# Editing a nanobody against a SiaC family protein

An aspartate on a helix marks this site, placing a negative charge between neighbouring glutamates and a patch of methionine, leucine and aromatic side chains. It belongs to the target, a bacterial SiaC family regulatory phosphoprotein domain-containing protein. The binder is a nanobody (VHH).

Target sequence: MERLLIGASQKIPLVHMDADKGVIELKGRSTPEDTDKLFGPIIKWVEAYVNEAKPLTIVNFHFEYFNSSSTKALMRLINKMVALEKKDSYEIEINWLYFDEDMLEYGQDFEELSGLTFNFIESDYSNINFDLESY

Starting nanobody: QVQLVESGGGLVQSGDSLRLSCTASGRIFSRLTIGWYRQAPGKRRELVADIAPDGSTNYADSVKGRFTISRDNTKDTVYLQMNSLKPEDTAVYYCNALYEAFGVEYWGKGTQVTVSS

Every structure and binding outcome here is a computational estimate, and none has been measured. Residues are numbered sequentially along each chain, without an antibody scheme. Each round edits the baseline, meaning the best design so far.

## 1. R27Y

R27Y leaves predicted binding about the same, so the starting design remains the baseline. In the binder's CDR1 loop, Arg27 forms salt bridges with target Asp109 and Glu112. Tyrosine gives these up, but keeps a hydrogen bond to the target's Gln108 backbone, still rests against Glu112 and hydrogen-bonds to Asp109. Those contacts may make up for the missing charge.

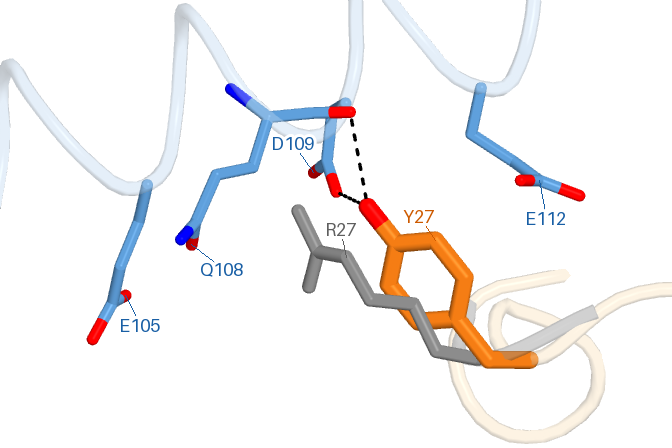
R27Y, with the old side chain gray, the new one orange, and target Glu105, Gln108, Asp109 and Glu112 blue. Dashes in these pictures mark polar contacts in a single prediction; the text goes by what most predictions agree on, which may be fewer bonds.

## 2. G103Q

G103Q brings a large predicted loss and is dropped. Gly103, in the binder's CDR3 loop, only grazes target Lys72, and the glutamine variant cannot be placed reliably on the target. So faint a starting contact does not explain the loss.

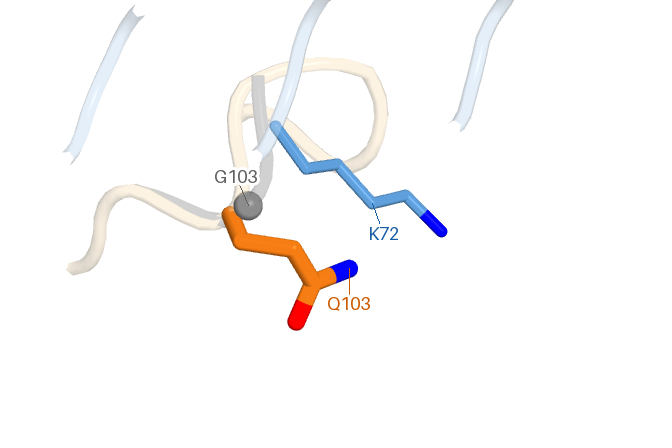
G103Q beside target Lys72.

## 3. R27K+F102H

With R27K+F102H, computed binding goes down sharply, and neither edit is kept. Phe102 of CDR3 nestles among target Thr71, Met75, Tyr106, Asp109, Phe110 and Leu113. Histidine is smaller and more polar, which may suit this largely hydrophobic pocket poorly, while lysine may not reproduce the hydrogen bonding of binder Arg27. The variant has no dependable pose, and the two effects cannot be separated.

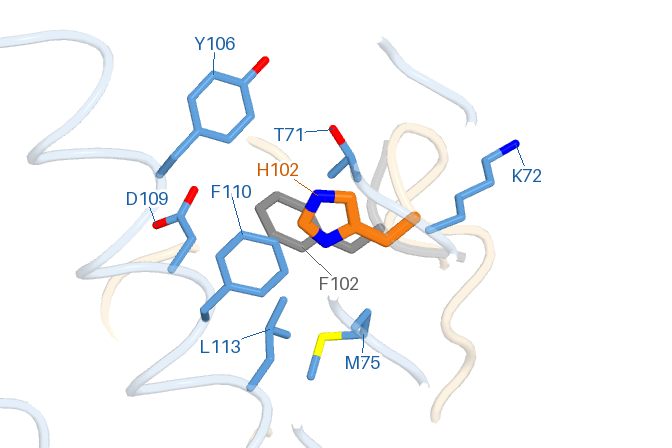
F102H laid onto the baseline pose, among target Thr71, Met75, Tyr106, Asp109, Phe110 and Leu113.

## 4. A101L

A101L is predicted to be harmless but no help, and alanine stays. Ala101 of CDR3 lies at the fringe of target Ser68, Thr71 and Lys72. Leucine reaches the ring of target Tyr106, yet this extra hydrophobic contact apparently adds little.

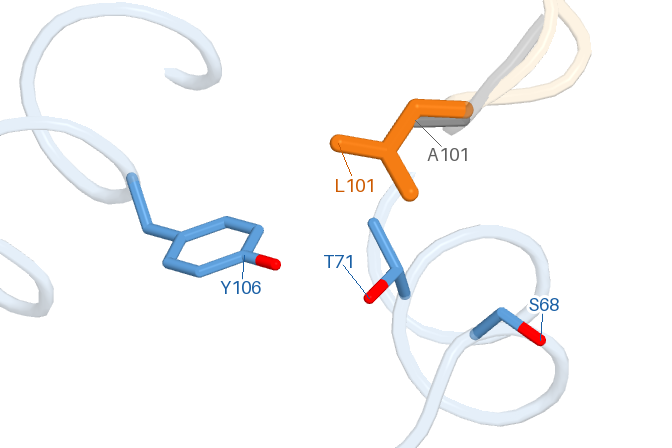
A101L with target Ser68, Thr71 and Tyr106.

## 5. F102A

F102A makes predicted binding far weaker, so the baseline holds. Alanine removes the ring that lies between target Met75, Phe110 and their neighbours, and no convincing complex emerges. Since this edit comes alone, it suggests that the interface depends on filling that pocket.

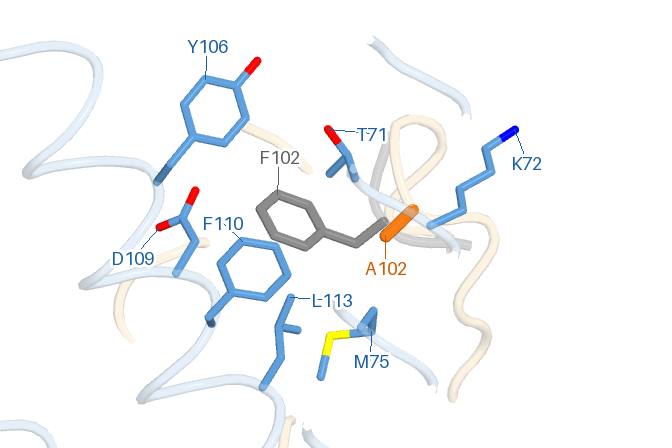
F102A superimposed on the baseline pose, with target Met75, Tyr106, Asp109, Phe110 and Leu113.

## 6. G26L+Y106Q

G26L+Y106Q is neutral in the prediction and is not carried forward. In CDR1, Leu26 leans on target Glu112, which glycine hardly reached. In CDR3, the binder's own Tyr106 lay against target Leu113, whereas glutamine finds no lasting partner.

Elsewhere, binder Val104 picks up Leu113, while binder Gln1 loses its backbone hydrogen bond with Glu112 and Arg27 its packing there. Gains and losses may simply cancel.

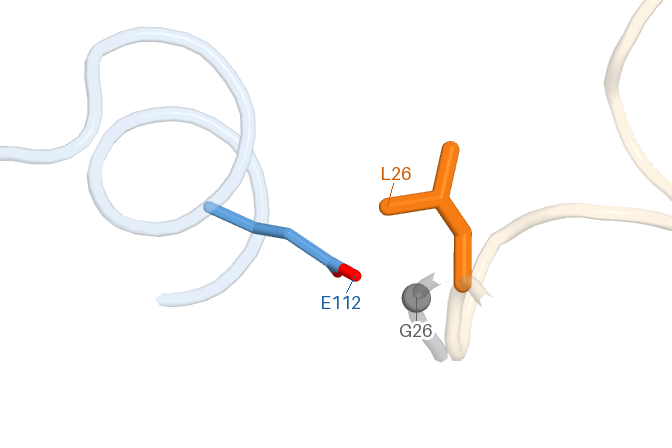
G26L next to target Glu112.

## 7. Y99Q

Y99Q gives a predicted gain and enters the baseline. Tyr99 of CDR3 hydrogen-bonded to target Asp109 and lay against both it and Leu113, while glutamine makes no persistent target contact.

The new contacts come from other binder residues. Ile28 now meets Asp109 and forms a backbone hydrogen bond to target Glu112, and Val104 meets Leu113. Removing the bulky ring plausibly lets both loops settle against the helix.

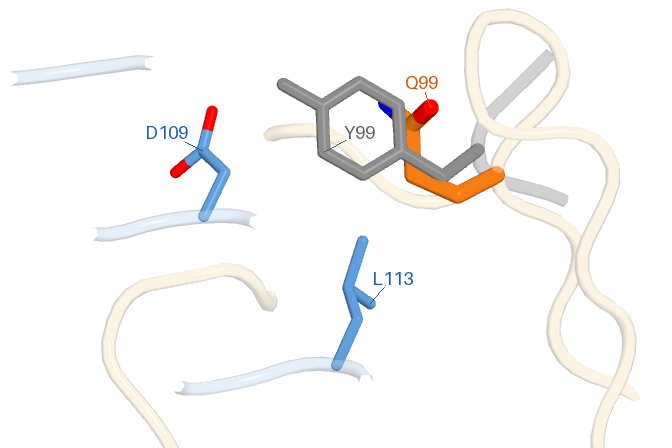
Y99Q with target Asp109 and Leu113.

## 8. R27N+F102W

R27N+F102W is predicted to be very harmful and is discarded. Asparagine lacks the charge with which binder Arg27 pairs with target Asp109 and Glu112, and tryptophan may be too large for the pocket around binder Phe102. No reliable pose is available, and either edit or both could be responsible.

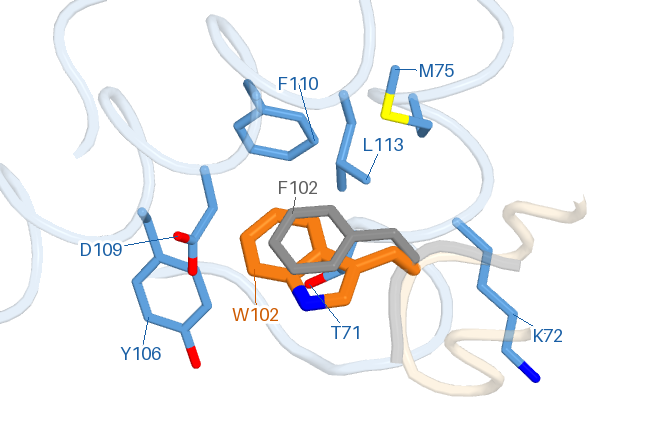
F102W among target Thr71, Met75, Tyr106, Asp109, Phe110 and Leu113.

## 9. I28Y

After I28Y, computed binding goes down, so isoleucine stays in CDR1. Tyrosine still touches target Asp109, Glu112 and Leu113, but the backbone hydrogen bond to Glu112 disappears. Binder Arg27 also loses its salt bridge to Asp109 and its packing against target Gln108. The larger side chain seems to nudge the loop out of position.

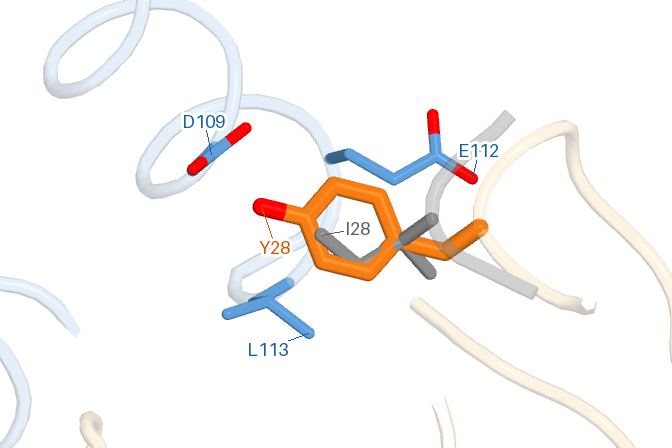
I28Y against target Asp109, Glu112 and Leu113.

## 10. F102L

F102L produces a steep predicted loss, and the baseline is unchanged. Leucine is hydrophobic, like the phenylalanine it replaces, yet the variant finds no trustworthy placement. The pocket lined by target Met75, Tyr106 and Phe110 appears to need the size and flat shape of an aromatic ring as well.

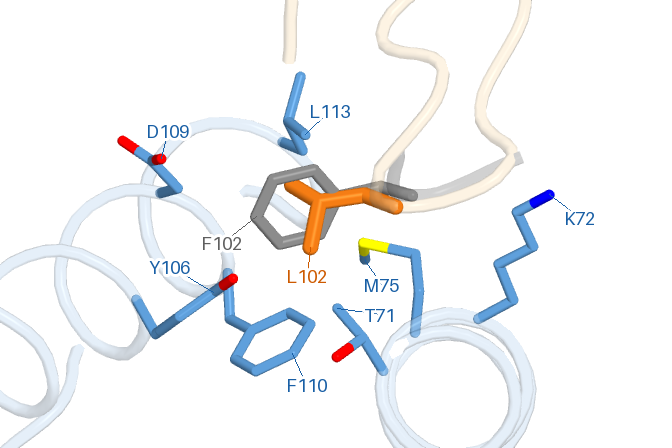
F102L with target Thr71, Met75, Tyr106, Asp109, Phe110 and Leu113.

## 11. R27T+E100Q

For R27T+E100Q, predicted binding is much weaker, and both edits are set aside. Threonine cannot form the salt bridges of binder Arg27 and is probably too short to substitute as tyrosine did. Glu100 of CDR3 only brushes target Lys72, though its charge could still matter at a distance. The modelled complex is too uncertain to tell which change counts.

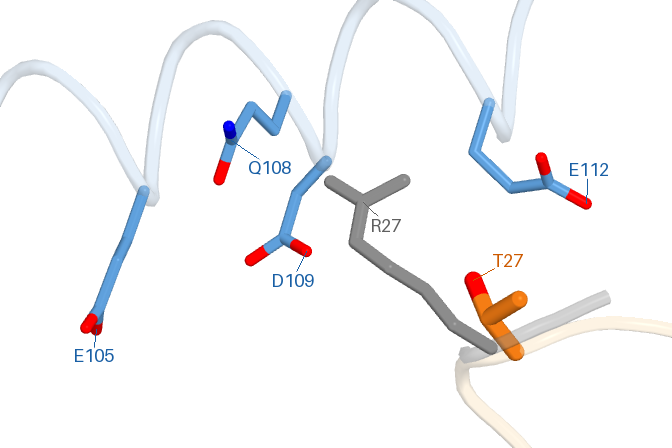
R27T near target Glu105, Gln108, Asp109 and Glu112.

## 12. I28K+A101E

I28K+A101E sends computed binding far down and is not kept. Lysine puts a charge where binder Ile28 lies against target Asp109, Glu112 and the hydrophobic Leu113. Glutamate adds another at the lightly engaged binder position 101. Lost isoleucine packing is a plausible cause, but a paired edit with no credible pose cannot establish it.

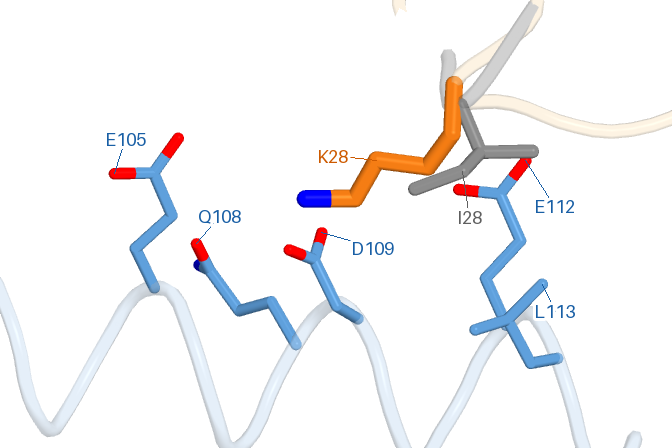
I28K laid onto the baseline pose, with target Glu105, Gln108, Asp109, Glu112 and Leu113.

## 13. F102Y

F102Y yields a large predicted gain and joins Y99Q in the baseline. Tyrosine preserves the ring's contacts with target Thr71, Met75, Tyr106, Asp109, Phe110 and Leu113, and adds a hydrogen bond to Asp109. The hydroxyl is the only chemical difference, so the likely benefit is a polar partner for the aspartate while the pocket stays filled.

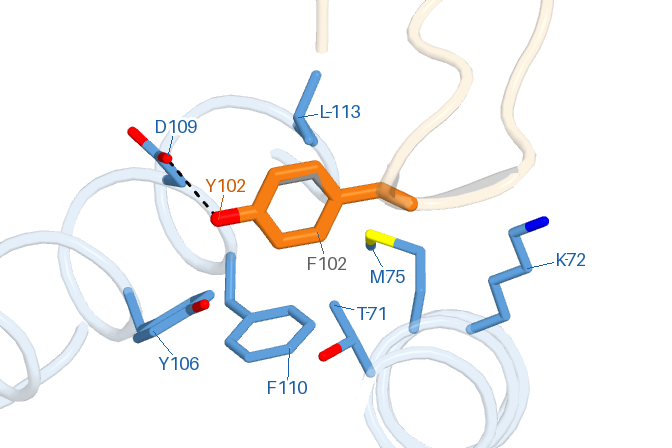
F102Y surrounded by target Thr71, Met75, Tyr106, Asp109, Phe110 and Leu113.

## 14. V104I

V104I is predicted to be harmful, and CDR3 keeps its valine. Both side chains sit against target Met75 and Leu113, but in the variant, binder Ile28 loses touch with Leu113. The extra carbon may crowd a surface that the two loops share.

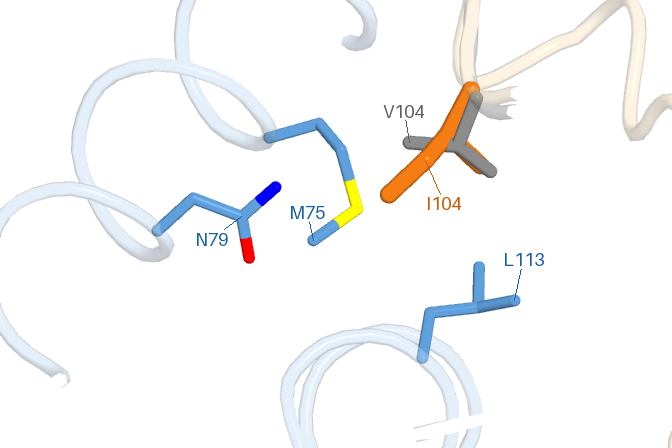
V104I with target Met75, Asn79 and Leu113.

## 15. A101D+G103D

With A101D+G103D, predicted binding is stronger, and both edits pass into the baseline. Binder Asp103 lies against target Lys72, which glycine scarcely reached, while Asp101 only skims target Thr71 and Lys72. Negative charge near the lysine may help, although no salt bridge is seen and neither edit is tested alone. Despite round 2, position 103 evidently need not be glycine.

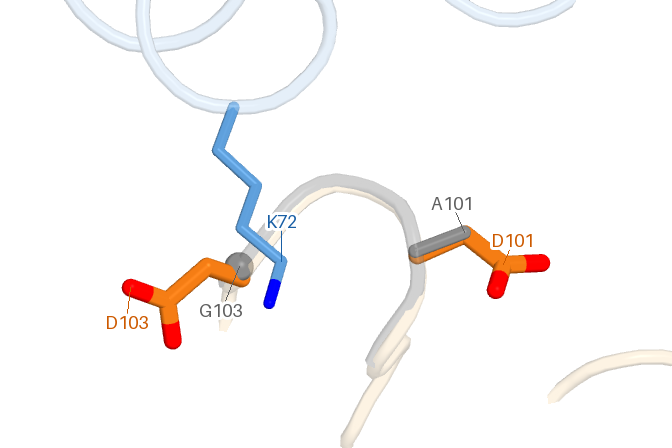
A101D+G103D beside target Lys72.

## 16. I28H

I28H results in a predicted loss and is dropped. Histidine keeps contact with target Asp109 and Glu112, and hydrogen-bonds to Glu112 in place of the earlier backbone bond. However, it no longer meets target Leu113, and binder Val104 loses target Met75. The polar bond apparently fails to repay the lost hydrophobic packing.

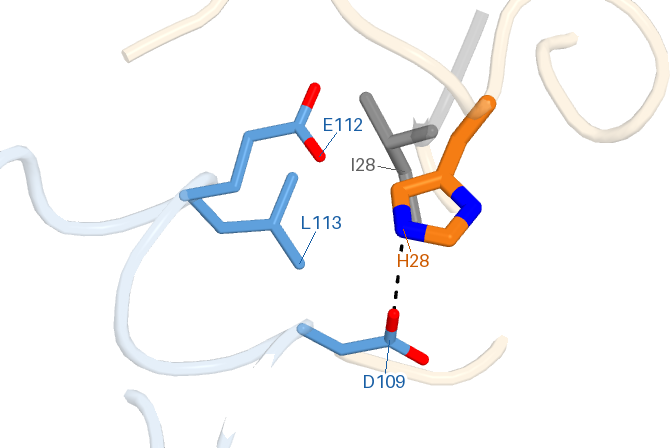
I28H with target Asp109, Glu112 and Leu113.

## 17. D101E

D101E leaves computed binding essentially level, so aspartate stays. Where binder Asp101 hovers near target Thr71 and Lys72, the longer glutamate hydrogen-bonds to target Tyr106. As with leucine in round 4, reaching that tyrosine brings no clear benefit.

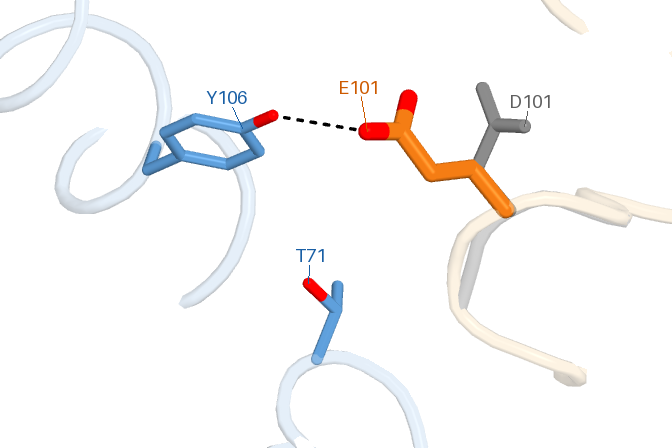
D101E with target Thr71 and Tyr106.

## The resulting design

The best design carries Y99Q+A101D+F102Y+G103D. Its predicted binding is far stronger than that of the starting nanobody, and its interface is modelled with confidence.

Final nanobody: QVQLVESGGGLVQSGDSLRLSCTASGRIFSRLTIGWYRQAPGKRRELVADIAPDGSTNYADSVKGRFTISRDNTKDTVYLQMNSLKPEDTAVYYCNALQEDYDVEYWGKGTQVTVSS

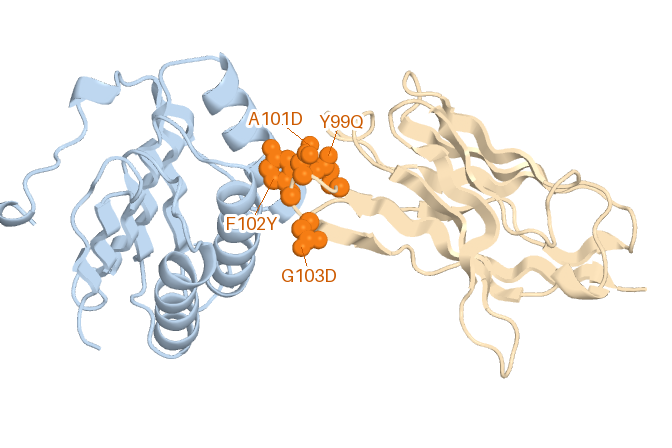
The whole final complex, with the target pale blue, the binder pale orange and side chains that differ from the start as orange spheres.

## What this target wants from a binder

Above all, the predictions favor tyrosine at binder position 102, where the ring fills the pocket beside target Met75 and Phe110 and the hydroxyl can bond to Asp109. Phenylalanine serves less well. Alanine and leucine are strongly disfavored, while histidine and tryptophan appear only in paired edits that fare badly.

Along the target's acidic helix, the favored design uses binder Arg27 and Arg31 to pair with Glu105 and Asp109, and Arg27 also reaches Glu112. Tyrosine is tolerated at position 27. Around target Leu113, the predictions prefer the compact hydrophobic side chains of binder Ile28 and Val104, and argue against tyrosine or histidine at 28 and isoleucine at 104.

In the rest of CDR3, they favor glutamine over tyrosine at 99, and aspartates together at 101 and 103 near target Lys72. Position 101 accepts varied side chains, whereas glutamine at 103 is one to avoid. Throughout, an added contact is no guarantee of a predicted gain, particularly when neighbouring residues lose theirs.